# Swapping side chains on a minibinder for a Nitrosomonas adhesin-like protein

The target is the surface-adhesin protein E-like domain-containing protein from Nitrosomonas.

Target sequence: MKKLLLTLALTFVSTSTLAEWTRVGESDKKGGYTAYADLASARKVGDKAKMWALFDYKIVQKVSGVEFLSEKIRREYDCKEKQMRILAYSLFGWNMESGELIRSYSQPQKWEAVQPGSIDEMEWKVACGE

Starting minibinder, 75 residues: MTLLEVLRELSRDASRLDLARVLERIRRRGATLQEGFEAMAEVSAELAASGAPAAQREAVARIKRELAREIEREV

Computed backbone of the complex, before any changes:
Amino acid sequence: MKKLLLTLALTFVSTSTLAEWTRVGESDKKGGYTAYADLASARKVGDKAKMWALFDYKIVQKVSGVEFLSEKIRREYDCKEKQMRILAYSLFGWNMESGELIRSYSQPQKWEAVQPGSIDEMEWKVACGE
Amino acid sequence: MTLLEVLRELSRDASRLDLARVLERIRRRGATLQEGFEAMAEVSAELAASGAPAAQREAVARIKRELAREIEREV
């Protein structure tokens, strides 16, 4: 006589806290940086996709008197025309979205072409499901 | 009073500084979350320049992070 399977599989899947940032690629530009995507934040509606990205710099960046080591960016991607624009960004004093939040800005910027072979193209492919 | 003046005053007492109170001040004045963040960033800079107590500086930094999260929900 065969024993009954007593184990019920737990239906709970706790995946939202395992990792927020997935590495997408690296570049030697700006003294070196690593690009990340928050895959859980990716939203595609028709030919448009939105996703959070993070750029983590090896060397302090300085733009308009603001110094930072990481940058969190909400982008919108045109999956048909291969374009992108920034919807919002935040600048952080330390690596990987840590330290002081120095600047936050949420006005959409102009559409720009996604350059072939770039880190931005890697982010575009992730957001668009390519 | 300007939003900056209101938030500066609210920030004088770290124990009373929380997101709900900050959001209420922003809403009462018809300001945007972005304007609220900018005002709190200025308060933070003032506290750093004056050598304010760590607890007060940390409380303001926490509010800036919380406001940024609220902004993120809108984009």

Every structure and outcome here is computed, with each verdict set by a prediction model's score for the interface and none by an experiment.

## Where helices 3 and 4 meet the target

Round 1. What happens when F37H replaces a phenylalanine on the binder's helix 3 with histidine?

Result: The swap is predicted to destabilize the complex greatly. Binder Phe37 rests against target Leu101, Arg103 and Ser104, whereas the histidine variant cannot be placed reliably on the target. A smaller, more polar ring may be a poor partner for the leucine. The starting design remains the incumbent, the best so far and the basis for the next swap.

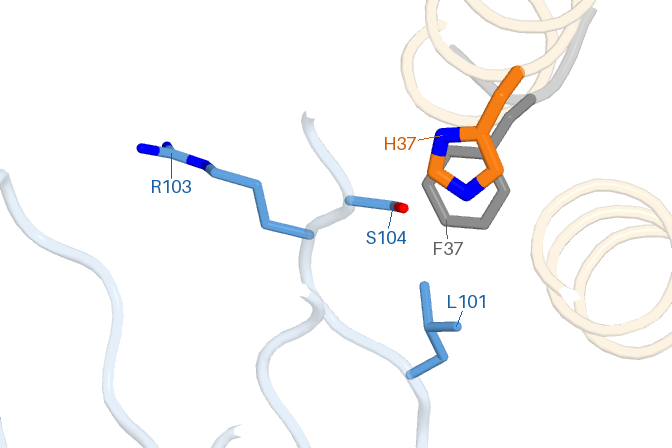
F37H beside target Leu101, Arg103 and Ser104, with the old side chain gray, the new one orange and target residues blue. Only one of the repeated predictions is pictured each time, with dashes for its possible hydrogen bonds; the discussion ignores those that don't recur across predictions.

Round 2. How does K64R, an exchange of one positive side chain for another on helix 4, fare?

Result: It scores below the incumbent and is set aside. Binder Lys64 forms a salt bridge with target Glu100 and a hydrogen bond to the backbone of target Leu101. With arginine, the binder's position becomes uncertain. Since the charge is unchanged, the size and shape of the charged group probably matter too.

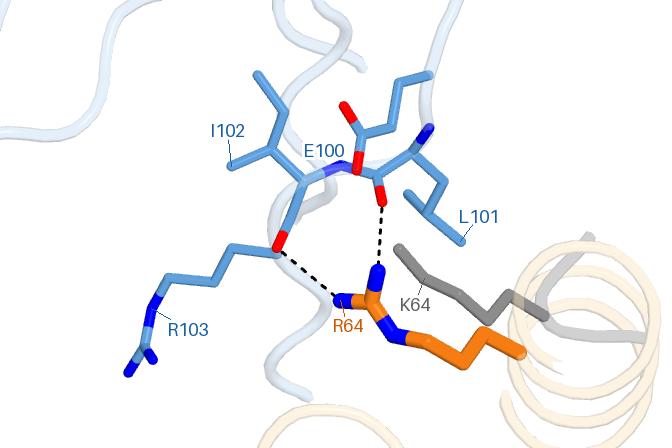
K64R with target Glu100, Leu101, Ile102 and Arg103.

Round 3. One position along, what does the hydrophobic swap R65L do?

Result: The predicted effect is roughly neutral, and the incumbent stays. Binder Arg65 lies against target Phe92 and hydrogen-bonds to the backbone of target Glu97 and Gly99. Leucine only grazes target Leu101, while binder Val75 gains a backbone hydrogen bond with target Arg74. That gain may offset the losses, or the arginine's contacts may be worth less than they appear.

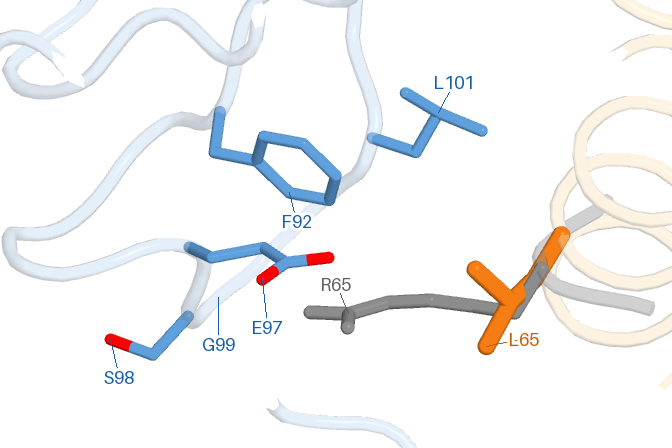
R65L among target Phe92, Glu97, Ser98, Gly99 and Leu101.

Round 4. What follows when F37P puts proline into helix 3?

Result: The calculation strongly disfavors it, so Phe37 is retained. The ring's packing against target Leu101, Arg103 and Ser104 gives way to a complex with no dependable arrangement. Proline lacks the backbone NH that a helix uses for hydrogen bonding, so it may distort the helix as well as remove a contact.

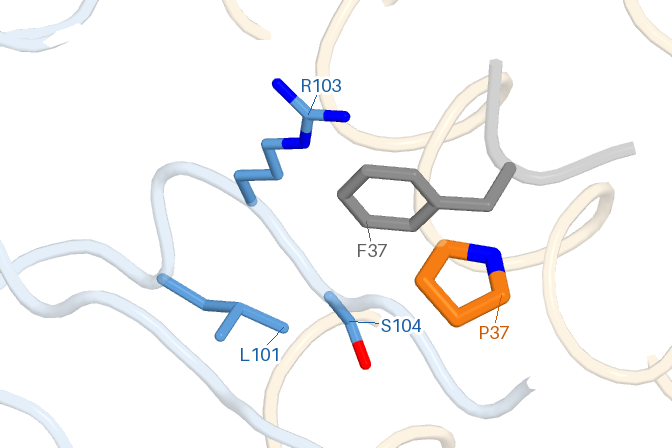
F37P near target Leu101, Arg103 and Ser104.

## The binder's C-terminus and helix 4

Round 5. How does V75I, which adds one carbon to the binder's C-terminal side chain, compare?

Result: Isoleucine is inferior by the score and is dropped. Binder Val75 nestles against Trp52, Arg74 and Ala88 on the target's strands, and the variant has no well-defined placement. Both side chains are hydrophobic and branched, which suggests that this site has little spare room.

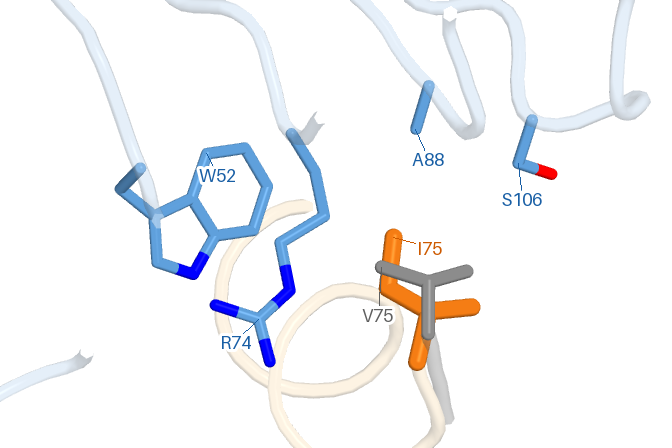
V75I with target Trp52, Arg74, Ala88 and Ser106.

Round 6. What is the effect of an aromatic ring on helix 4, through K64Y?

Result: The predicted effect is large and negative, leaving Lys64 in place. The model no longer settles on a docking geometry. Tyrosine cannot reproduce lysine's salt bridge with target Glu100, and its rigid ring may also be ill suited to reaching the backbone of target Leu101.

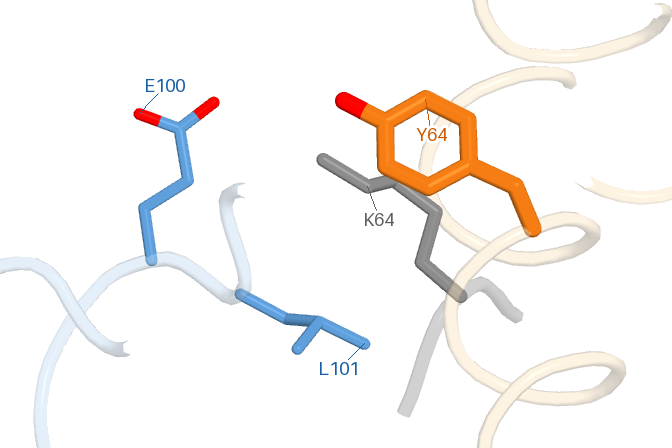
K64Y beside target Glu100 and Leu101.

Round 7. What does A61N do by replacing a methyl group on helix 4 with an amide-bearing side chain?

Result: It is predicted to stabilize the complex, and the variant becomes the incumbent. Binder Ala61 has no consistent contact with the target. Asn61 leans on target Glu100 and hydrogen-bonds to the backbone of target Leu101, and binder Ser44 gains a hydrogen bond to that same glutamate. Loops often leave backbone groups free to pair, and a short amide seems to reach them well here.

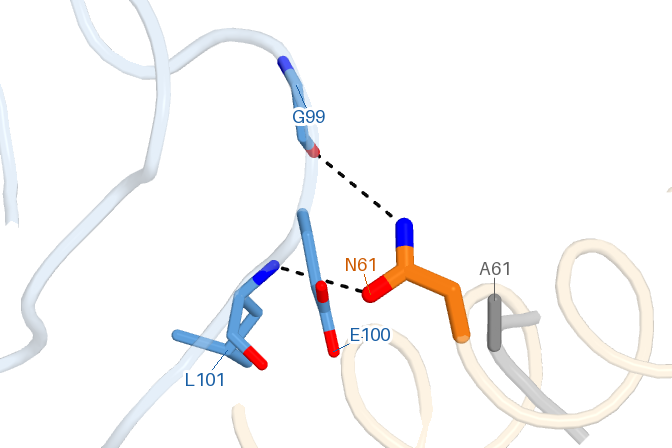
A61N next to target Gly99, Glu100 and Leu101.

Round 8. With Asn61 now in the binder, how does K64R fare?

Result: It scores far below the new incumbent and is discarded. Lysine still links target Glu100 and the Leu101 backbone, and arginine again leaves the docking unresolved. A loss in both backgrounds strengthens the inference that this loop suits lysine's compact ammonium group better than a broad guanidinium.

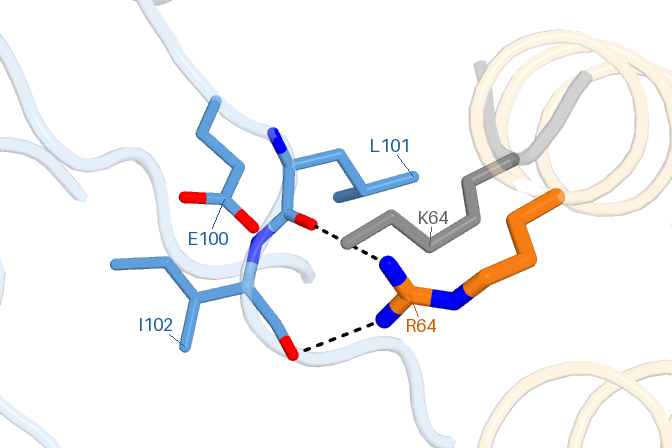
K64R beside target Glu100, Leu101 and Ile102.

## Across the target's strands and the adjoining loop

Round 9. What comes of F37Y, which adds a hydroxyl to the ring on helix 3?

Result: The calculation disfavors the swap, and the incumbent stands. Binder Tyr37 still touches target Leu101 and Ser104 and adds a hydrogen bond to the Ser104 backbone, but loses the contact with target Arg103. Elsewhere, binder Ser44 and Asn61 lose the contacts gained in round 7, and binder Glu72 comes close to the like-charged target Glu97. The new bond appears to cost more across the interface than it earns locally.

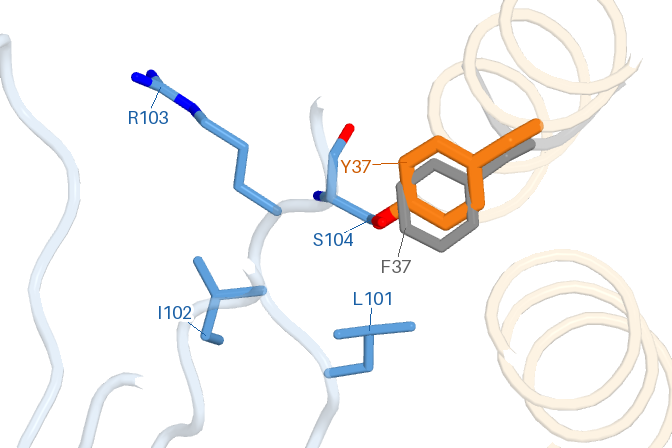
F37Y with target Leu101, Ile102, Arg103 and Ser104.

Round 10. How does the complex respond to E72I, a change from acidic to hydrophobic on helix 4?

Result: A large destabilization is predicted, so the glutamate stays. Binder Glu72 lies against target Trp52 and forms a salt bridge with target Lys72, while the variant yields no trustworthy arrangement. Isoleucine could in principle pack against tryptophan, but it cannot pair with the lysine's charge, a likely reason for the drop.

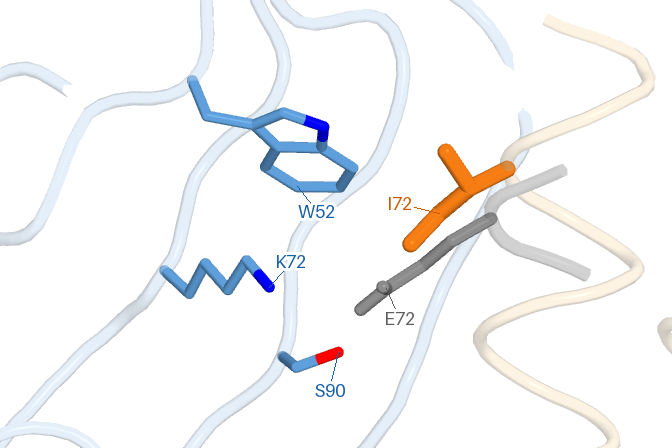
E72I near target Trp52, Lys72 and Ser90.

Round 11. What happens when F37M trades the ring on helix 3 for a flexible, sulfur-containing chain?

Result: Methionine scores far above the incumbent and is carried forward with Asn61. Binder Met37 sits against target Leu101 and Ser104, without phenylalanine's contact to target Arg103. The contacts alone do not explain the gain. Perhaps a pliable nonpolar chain follows this surface more closely than any of the rings tried.

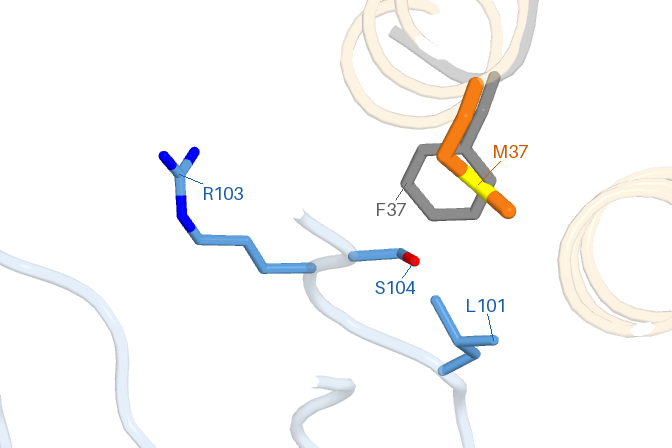
F37M beside target Leu101, Arg103 and Ser104.

Round 12. What does S44Y do by placing a hydroxyl on a much larger side chain in helix 3?

Result: The variant is far inferior by the score, and serine is kept. Binder Ser44 hydrogen-bonds to target Glu100, whereas Tyr44 merely rests against it, and the binder shifts on the target. Binder Lys64 gains packing with target Leu101 as binder Arg65 loses it. Binder Gln34 also loses its contact with target Tyr105 and its bond to the backbone of target Ser106. The added bulk probably pushes the binder out of register.

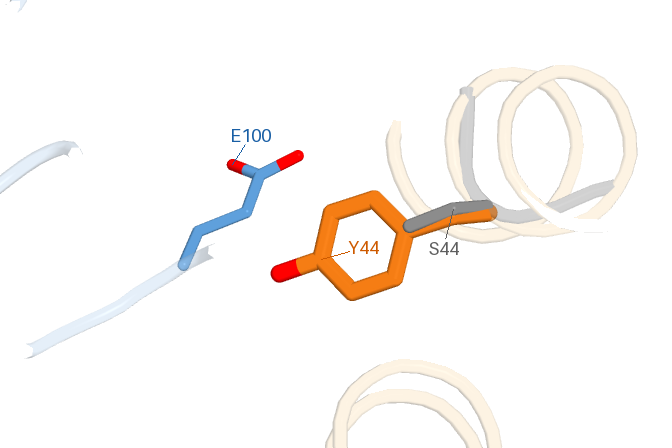
S44Y at target Glu100, with the old binder laid onto the new pose.

Round 13. How does trimming the C-terminal side chain with V75A turn out?

Result: The predicted effect is strongly negative, so valine remains. Without valine against target Trp52, Arg74 and Ala88, the model cannot position the binder with confidence. Alanine is probably too small to fill the site. Together with round 5, this points to a narrow preference in size.

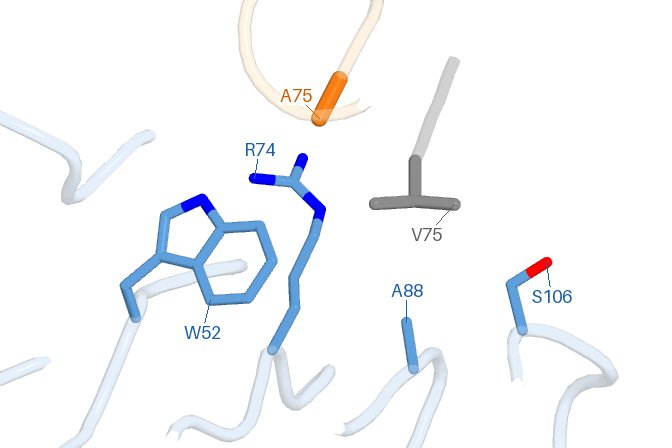
V75A with target Trp52, Arg74, Ala88 and Ser106.

Round 14. What follows from N61V, which puts a branched hydrocarbon on helix 4?

Result: Valine is heavily disfavored by the calculation and is not adopted. In the incumbent, Asn61 bonds to the backbone of target Gly99 and Leu101 and touches target Glu100. Val61 makes no lasting contact. Binder Ser44 also loses its bond to target Glu100, and binder Arg65 its packing with target Leu101. The amide thus seems to hold the loop where other binder residues can reach it.

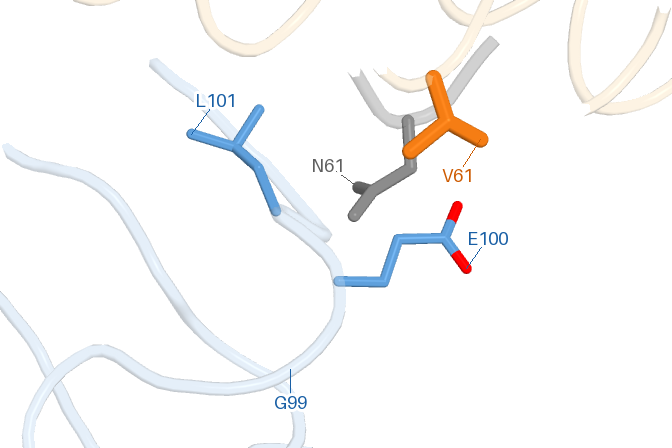
N61V next to target Gly99, Glu100 and Leu101.

Round 15. How does proline compare with methionine on helix 3, in M37P?

Result: It scores far below the incumbent, which keeps Met37. Methionine covers target Leu101 and Ser104, while the proline variant has no reliable binding geometry. As in round 4, lost packing and a disturbed helix are both plausible causes.

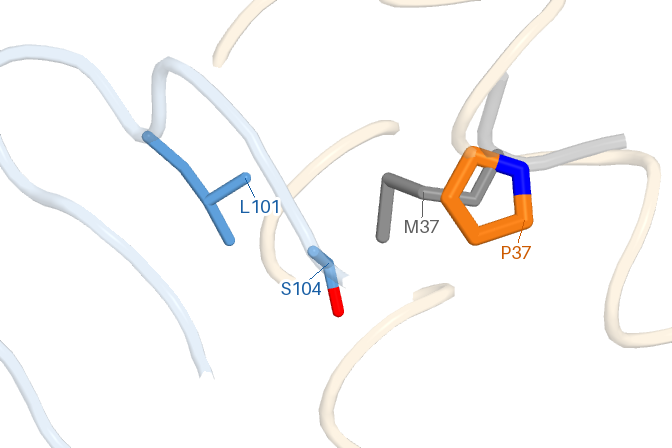
M37P near target Leu101 and Ser104, with the variant laid onto the earlier design's pose.

## Helix 4 opposite target Ser106

Round 16. What is the effect of I71M, from a branched to an unbranched nonpolar side chain?

Result: The variant is superior by the score and becomes the incumbent. Binder Ile71 only brushes target Ser106, whereas Met71 settles against it. The longer, more flexible chain probably closes a small gap.

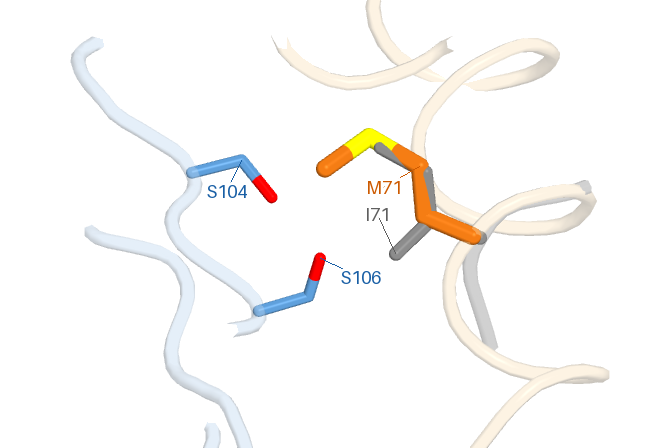
I71M beside target Ser104 and Ser106.

Round 17. What happens when M71E puts a negative charge at the same position?

Result: The swap is predicted to destabilize the complex severely, and Met71 stays. Methionine's contact with target Ser106 is replaced by an uncertain placement of the whole binder. Glutamate can hydrogen-bond to serine, but partly burying its charge may cost more than such a bond returns.

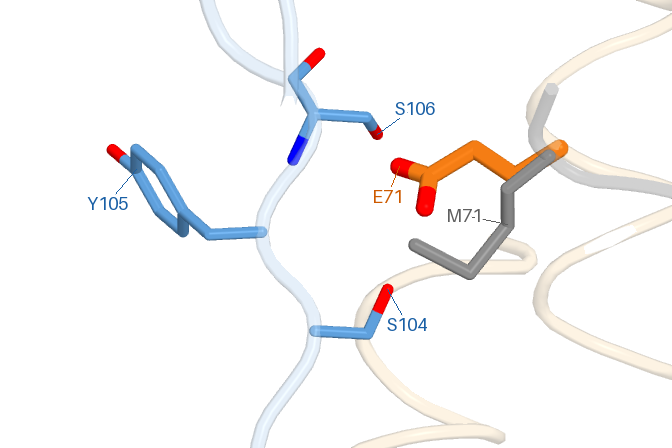
M71E near target Ser104, Tyr105 and Ser106, with the variant laid onto the earlier design's pose.

## The interface as a whole

The best design is the incumbent from round 16. It carries F37M/A61N/I71M, scores far above the start and has a confidently predicted interface.

Final sequence: MTLLEVLRELSRDASRLDLARVLERIRRRGATLQEGMEAMAEVSAELAASGAPAAQREAVNRIKRELAREMEREV

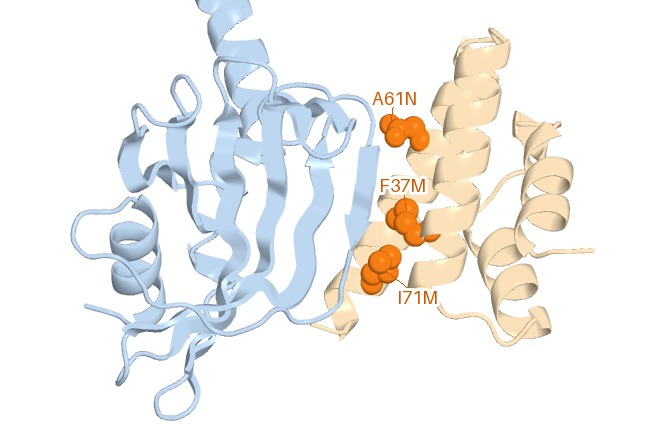
The whole final complex, with the target pale blue, the binder pale orange and the side chains that differ from the start as orange spheres.

Along the target loop from Glu97 to Leu101, the predictions favor polar side chains of the right reach. Binder Asn61 bonds to the loop's backbone, Lys64 does so while pairing with target Glu100, and the small Ser44 bonds to that glutamate too. Binder Arg65 also engages the loop, although leucine scores about the same in the starting design.

Around target Leu101, Ser104 and Ser106, the calculation prefers flexible nonpolar chains, with methionine giving a large gain at binder position 37 and a more modest one at 71. Binder Gln34 bonds to the backbone of target Ser104 and Ser106, though no swap tests its worth. Near target Trp52, the favored binder residues are Glu72, with its salt bridge to target Lys72, and a valine-sized hydrophobic residue at 75.

The predictions argue against proline or polar rings at binder position 37, a bulky ring at 44, small nonpolar residues at 61, arginine or tyrosine at 64, a negative charge at 71, a hydrophobic replacement for the acid at 72, and either enlarging or shrinking the valine at 75.